Biochemist: The target is an HPt domain-containing protein: MKDAIYGRKMMADISMLDMEIIQETLDDGGPELLEEMKDMLDEEYAEQIESLKQAAEQSDSATISEIAHKFKGECVSLGFTALSEKCEEIEIKGKNNDLSDIGSLLGQMKNIYEQSISEIKDFVSAA

The starting minibinder is: MSEESKEEKEERRLKVLEILINFLGVLVDNYIDAIEKGESEEAIEKAKKKVERAIAVIERVAAS

Folding the sequences together gives this model.
């Protein structure tokens, strides 16, 4: 039963996180450092998703692109690879003034974020 | 098998510091941008606190 959960997690990990960054963080600072890095990104995500929703409601594509660009940099730096790829997609849509599916993209971003955090928590618990 | 050398341990710590310093660079850019755009006092202070937190984490890793 626990093995099935672990196996499913392993298959998902390839697409969500930069495992070199995550493993190096765990090896040096343990689960406490990884959790600190996660908490710093949590604060950024909470602020950025609210700002993105507000800009989308106002059809402000330039602001959407700026927010996505900044958050992409943070995600790349901390190894949140799948989240950074979604940020890049949103950034490009904002640059092209193409907001037709922005609500769907923000929902996808939320799902990727939640899955990424779940994977981090599993690494913290396993450590 | 063999115990990790002091050099291997230091290399891992330097890699983690590089990760954190790159992240700090992004946060500093955001803080400067908030000031240049004239964002609210609250937004600028939040951006500053994120920079300060990242510096504190870097200092702990560097001291370990």
């Amino acid at each position: 039963m626990k093995d099935a959960i672990y196996g499913r997690k392993m298959m998902a990990d390839i697409s969500m996180l930069d495992m070199e960054i995550i493993q190096e963080t765990l090896d040096d600072g343990g689960p406490e450092l990884l959790e600190e890095m996660k908490d710093m990104l949590d604060e950024e995500y909470a602020e950025q998703i609210e700002s993105l929703k507000q800009a989308a409601e106002q059809s402000d594509s330039a602001t959407i692109s700026e927010i996505a660009h900044k958050f992409k940099g943070e995600c790349v730096s901390l190894g949140f690879t799948a989240l950074s790829e979604k940020c890049e997609e949103i950034e490009i849509k904002g640059k092209n003034n193409d907001l037709s599916d922005i609500g769907s993209l923000l929902g996808q971003m939320k799902n990727i974020y939640e899955q990424s955090i779940s994977e981090i928590k599993d690494f913290v618990s396993a450590a | 098998m063999s115990e990790e050398s002091k050099e291997e341990k230091e290399e891992r710590r330097l890699k983690v510091l590089e990760i954190l310093i790159n992240f700090l660079g992004v946060l500093v850019d955001n803080y400067i941008d908030a000031i240049e755009k004239g964002e609210s006092e609250e937004a600028i202070e939040k951006a500053k606190k994120k920079v300060e937190r990242a510096i504190a984490v870097i200092e702990r890793v560097a001291a370990s």

Structural biologist: All the structures and outcomes we discuss are computed predictions, not measurements.

Biochemist: What is the expected effect of A54→L on binding?

Structural biologist: Likely comparable to the starting design, which stays our template, the best so far. On the binder's second helix, alanine only grazes target M40. Leucine packs against it, but with no evident benefit.

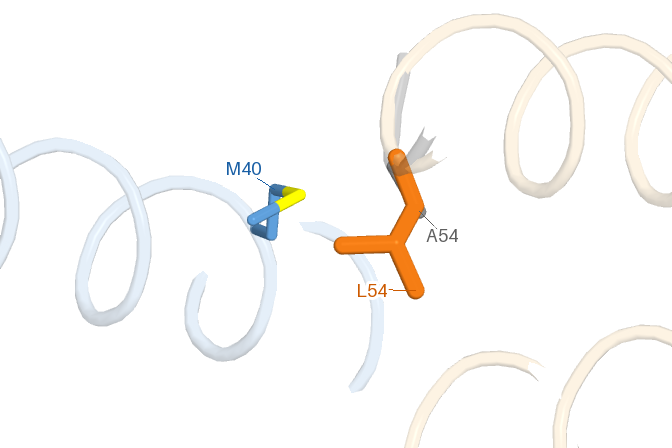
A54→L beside target M40, with the old side chain gray, the new one orange and target residues blue. The close-ups each come from a single predicted structure, whose polar contacts are dashed; the description keeps to bonds found in a majority of the models.

Biochemist: Does F23→M leave affinity intact?

Structural biologist: No, predicted affinity drops. From the binder's first helix, phenylalanine lies against target M40, E74, S77 and L78. Methionine loses the E74 contact, and its flexible chain probably fills this site less well than a broad ring.

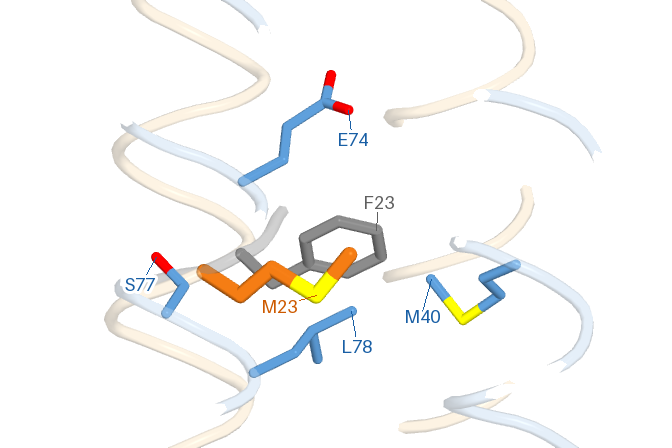
F23→M with target M40, E74, S77 and L78.

Biochemist: Would F23→N be a gain or a loss?

Structural biologist: A predicted loss. Asparagine hydrogen-bonds to target S77 and still touches L78, but gives up M40 and E74. The polar bond apparently cannot replace the ring's packing.

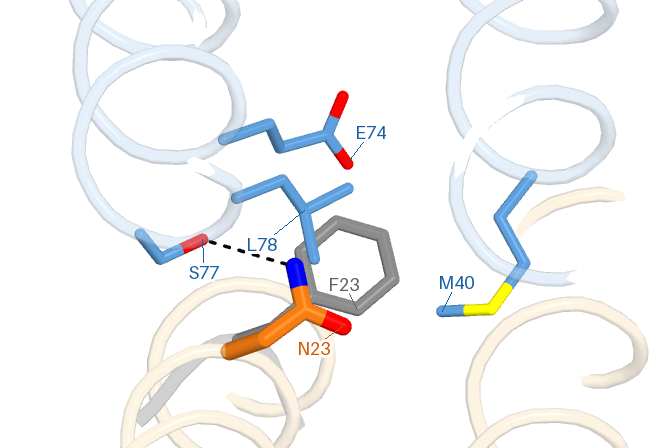
F23→N with target M40, E74, S77 and L78.

Biochemist: Is F23→K + V57→L a weaker or stronger partner?

Structural biologist: Far weaker, by prediction. In the template, F23 occupies its partly hydrophobic site, and V57, on helix 2, meets target E36 and M40. The variant has no reliable pose. Burying lysine's charge could be costly, but I cannot separate the two changes.

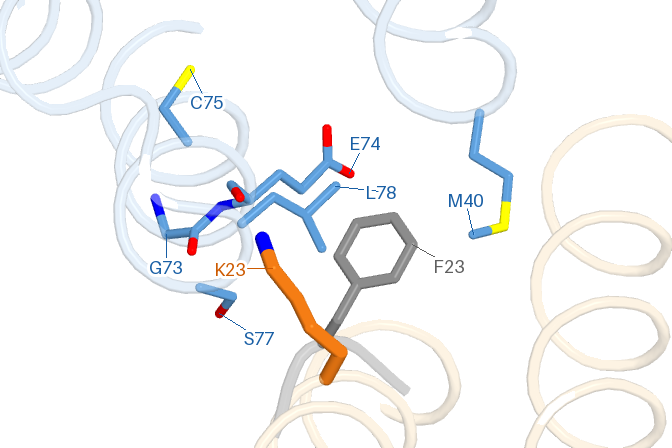
F23→K, overlaid on the template's pose, with target M40, E74, S77 and L78.

Biochemist: True or false: V16→H and the template bind about equally?

Structural biologist: False; the variant is expected to bind worse. This helix 1 valine rests against target E24 and D28. Histidine may be too bulky there, though its placement is too uncertain to tell.

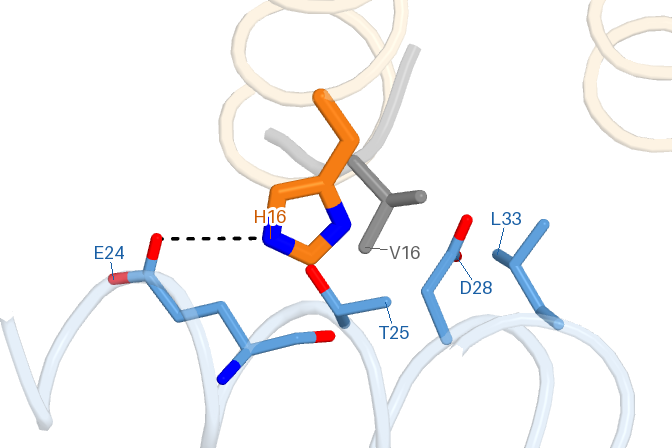
V16→H with target E24, T25, D28 and L33.

Biochemist: Does K46→R + K50→H undermine what the template does well?

Structural biologist: No, it improves predicted binding and becomes the template. On helix 2, K46 has no steady partner, whereas arginine packs and forms a salt bridge with target E47. At binder position 50, lysine's salt bridges to target E44 and E47 become histidine's hydrogen bonds, and packing extends from E44 to E43. The pair seems to suit this acidic patch, though neither change can claim the credit alone.

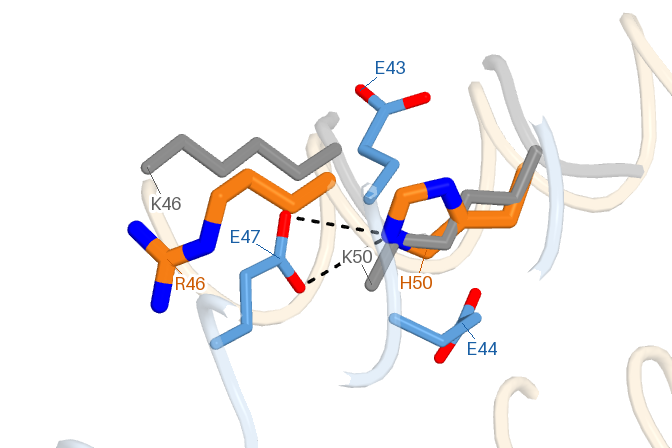
K46→R + K50→H with target E43, E44 and E47.

Biochemist: What should we expect from R13→K?

Structural biologist: Binding is likely comparable, so the template stands. Arginine on helix 1 leans on target D28, while lysine hardly reaches it, suggesting that this close contact is dispensable.

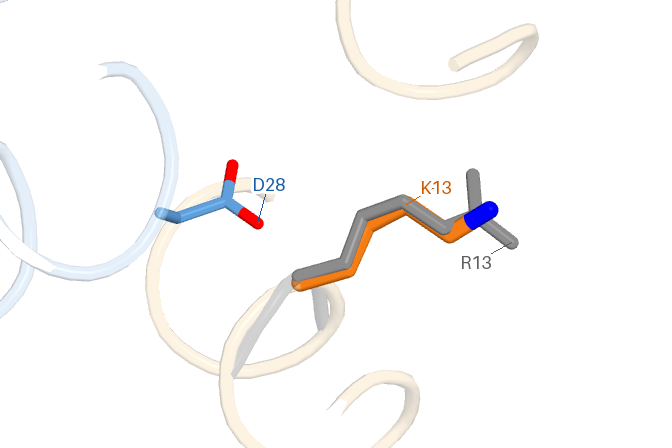
R13→K beside target D28.

Biochemist: Does affinity survive L27→A?

Structural biologist: Not fully; computed affinity falls. Shortening this helix 1 side chain removes most of its contact with target E74, and binder N30 loses its hydrogen bond to that glutamate. Leucine's bulk may support the neighbouring polar interaction.

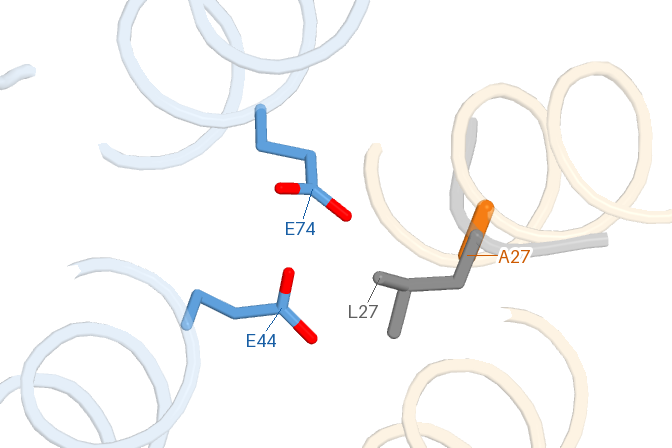
L27→A with target E44 and E74.

Biochemist: Is A54→Y a gain or a loss for binding?

Structural biologist: A large predicted loss. Alanine just brushes target M40, and the tyrosine variant cannot be placed with confidence. Since leucine is tolerated, I suspect the space cannot take a rigid ring with a polar tip.

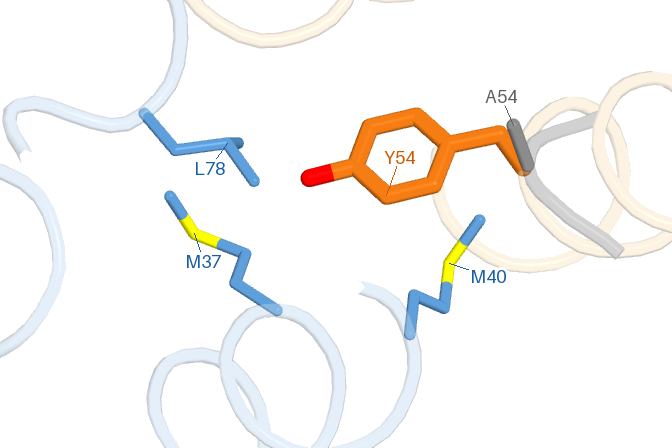
A54→Y with target M37, M40 and L78.

Biochemist: Does L20→F make a weaker or stronger partner?

Structural biologist: Neither, in the predictions. Leucine on helix 1 touches target M37; phenylalanine also reaches T25, L33, M40 and L78. Elsewhere, binder R12 gains contact with target D28, while binder E39 loses a salt bridge to target K70. Wider contact need not mean a better design, and leucine stays.

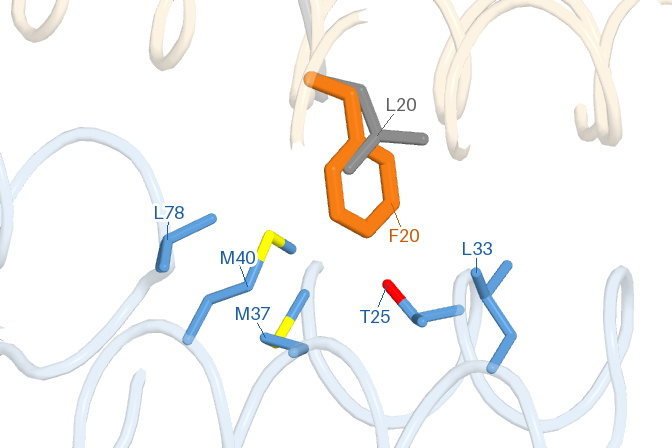
L20→F with target T25, L33, M37, M40 and L78.

Biochemist: Suppose I claim R46→Y + A54→I binds about as well as the template.

Structural biologist: False; it is predicted to bind far worse. Tyrosine still touches target E47, but trades the salt bridge for a hydrogen bond to the backbone of target E43. Isoleucine settles against target M40, while binder V57 loses that contact and binder H50 loses its hydrogen bond to target E47. Either change, or both, might unsettle helix 2.

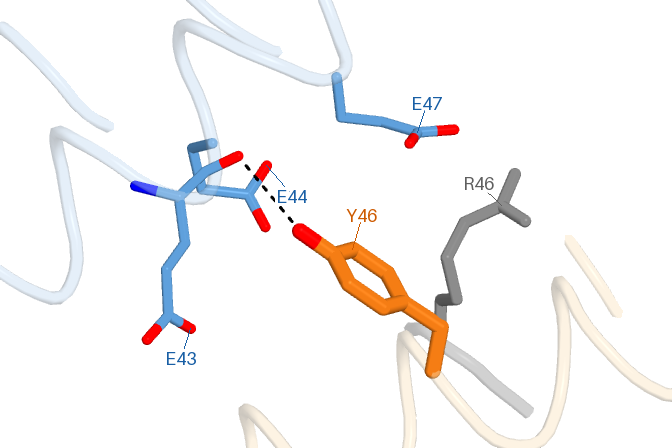
R46→Y with target E43, E44 and E47.

Biochemist: Does I19→Y undercut the template?

Structural biologist: No, it builds on it, with better predicted binding, and we carry it forward. This helix 1 tyrosine keeps isoleucine's contact with target I21 and adds packing and a hydrogen bond with E24. Binder R12 also gains contact with target E24 and D28. A ring bearing a hydroxyl seems suited to a hydrophobic spot bordered by an acid.

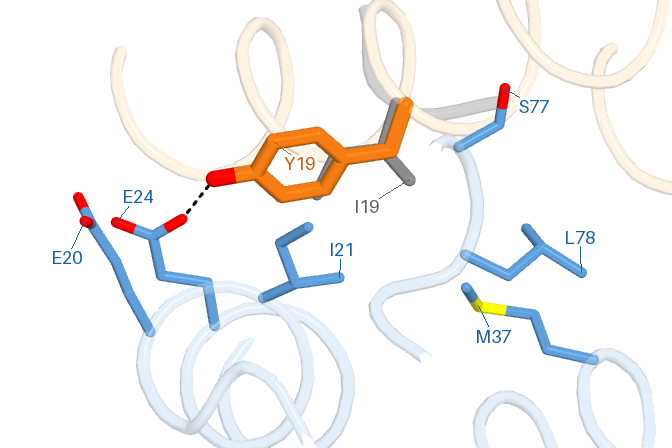
I19→Y with target E20, I21, E24, M37, S77 and L78.

Biochemist: How is R13→Y + A54→F expected to bind?

Structural biologist: Likely far worse than the template. Tyrosine retains little of arginine's contact with target D28, while phenylalanine reaches target M37 and M40. Binder K15 gains a salt bridge to target E20, but binder Y19, L27 and H50 lose packing against target E24, E74 and E44, respectively. A ring at 54 may shift the binder, consistent with A54→Y, although this pair does not isolate it.

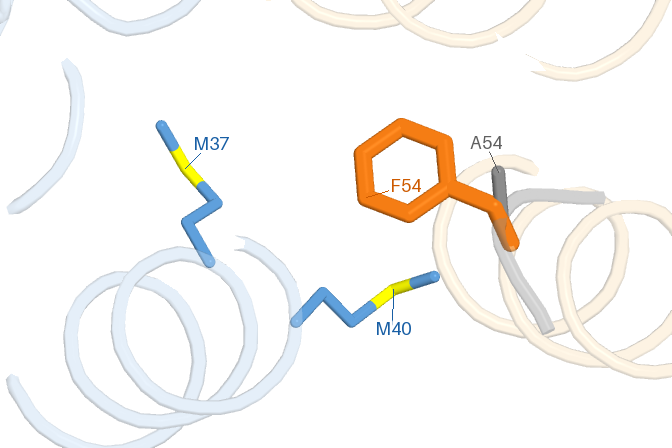
A54→F with target M37 and M40.

Biochemist: Is affinity preserved with Y19→K?

Structural biologist: No, modelled affinity drops. Lysine keeps the contact with target I21 but loses the packing and hydrogen bond with E24. An opposite charge nearby does not guarantee a salt bridge.

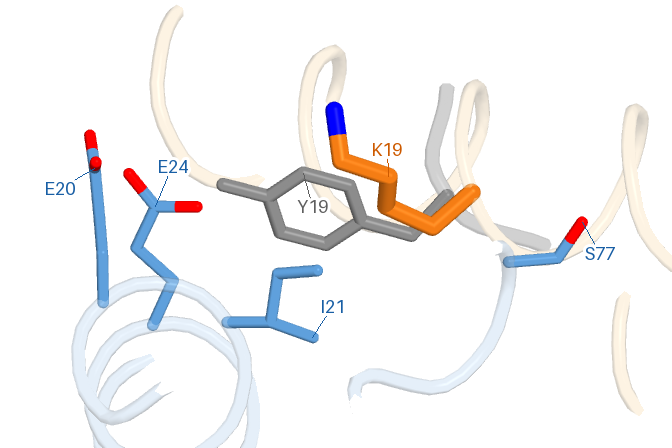
Y19→K with target E20, I21, E24 and S77.

Biochemist: Would binding gain or lose from F23→L?

Structural biologist: It is predicted to lose. Leucine touches target M40, E74, S77 and L78, just as phenylalanine does, so those contacts do not explain it. Binder Y19 does stop packing against target E24, hinting that the ring at 23 helps seat the helix.

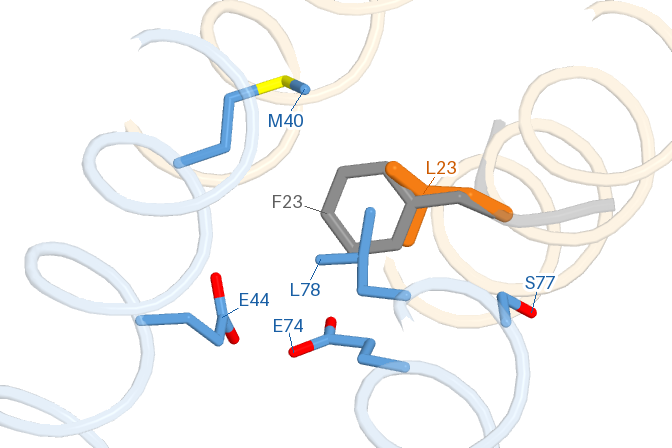
F23→L with target M40, E44, E74, S77 and L78.

Biochemist: Is K15→R + F23→Q weaker or stronger?

Structural biologist: Much weaker, the prediction suggests. In the template, K15 on helix 1 forms a salt bridge with target E24, and F23 sits against target M40, E74, S77 and L78. The variant's pose is too uncertain to assign contacts. Losing the ring is a plausible cause, but arginine may contribute.

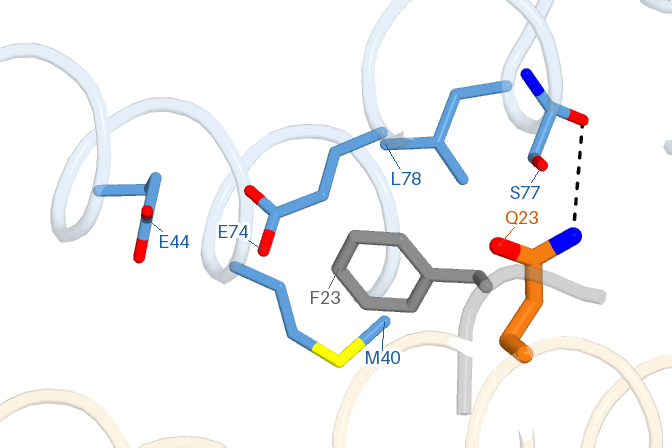
F23→Q with target M40, E44, E74, S77 and L78.

Biochemist: L27→M binds about as well as the template: true or false?

Structural biologist: True, as modelled, so we keep leucine. Both side chains lie against target E44 and E74, although binder N30 and D33 lose packing with target K70. Given the alanine result, sufficient nonpolar bulk seems to matter more here than exact shape.

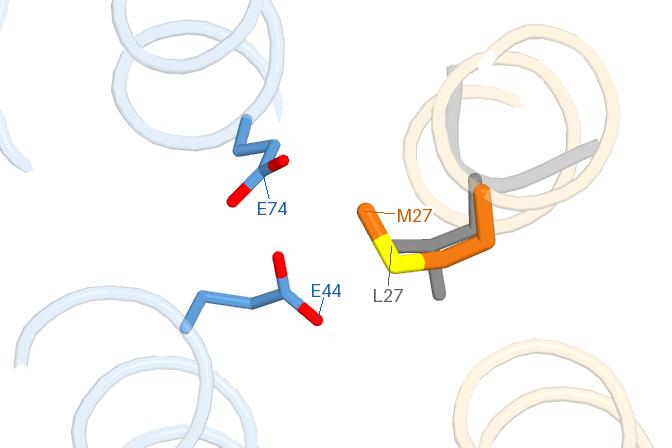
L27→M with target E44 and E74.

Biochemist: Does N22→K + R46→E undermine the template's binding?

Structural biologist: No, it keeps pace in the predictions, and the template is unchanged. On helix 1, either residue at 22 only skims target S77. Glutamate at 46 replaces the salt bridge to target E47 with a close like charge. The contacts do not explain this tolerance, which cautions against crediting R46 alone for the earlier gain.

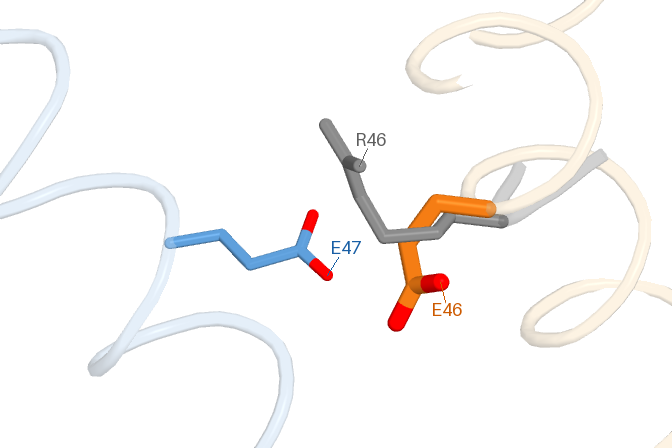
R46→E beside target E47.

Biochemist: What is the expected outcome of V26→F?

Structural biologist: Likely improved binding, making this the template. On helix 1, phenylalanine keeps valine's contacts with target G73 and E74 and extends to K70. Glycine's lack of a side chain may leave room for the ring beside lysine's hydrocarbon stem. Binder N30 gains a hydrogen bond to target E44, although packing is lost between binder L27 and target E74, and from binder N30 and D33 to target K70.

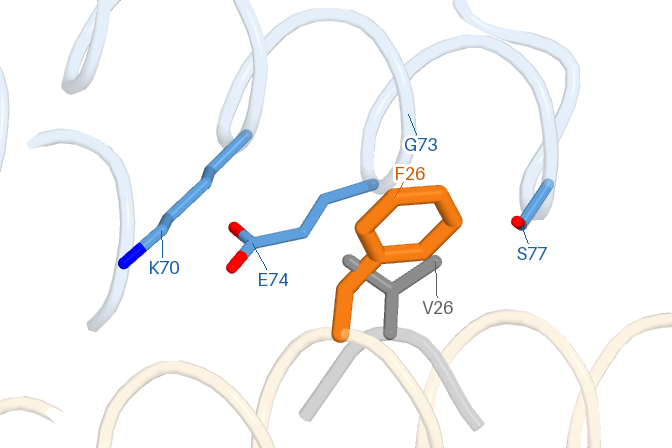
V26→F with target K70, G73, E74 and S77.

Biochemist: Which design is best overall?

Structural biologist: The one carrying I19→Y + V26→F + K46→R + K50→H. It has a confidently modelled interface and is predicted to bind far better than the start.

Its sequence is: MSEESKEEKEERRLKVLEYLINFLGFLVDNYIDAIEKGESEEAIERAKKHVERAIAVIERVAAS

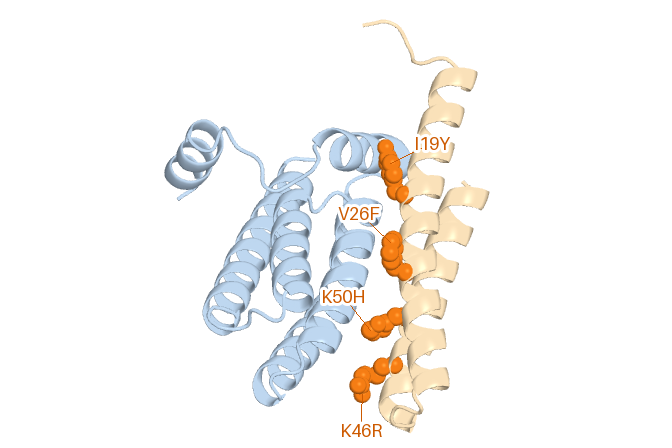
The final complex, with the target pale blue, the binder pale orange and side chains that differ from the start as orange spheres.

Biochemist: What does this target want from a binder?

Structural biologist: The predictions favor aromatic rings at particular sites on helix 1: F23 against target M40, E74 and L78; Y19 against target I21, with a hydrogen bond to E24; and F26 over target K70, G73 and E74. Alongside them, valine is preferred to histidine at 16, and leucine or methionine to alanine at 27.

On helix 2, they favor hydrogen-bond donors and positive charges facing the target's acids. H50 and R46 help as a pair near target E43, E44 and E47, though the charge at 46 appears negotiable. Binder R53 and R60 form salt bridges with target E36, but no variant tests them.

They argue against replacing F23, even with leucine or methionine, against lysine at 19, and against aromatic bulk at 54. Extra contact alone, as with phenylalanine at 20 or leucine at 54, brings no predicted gain.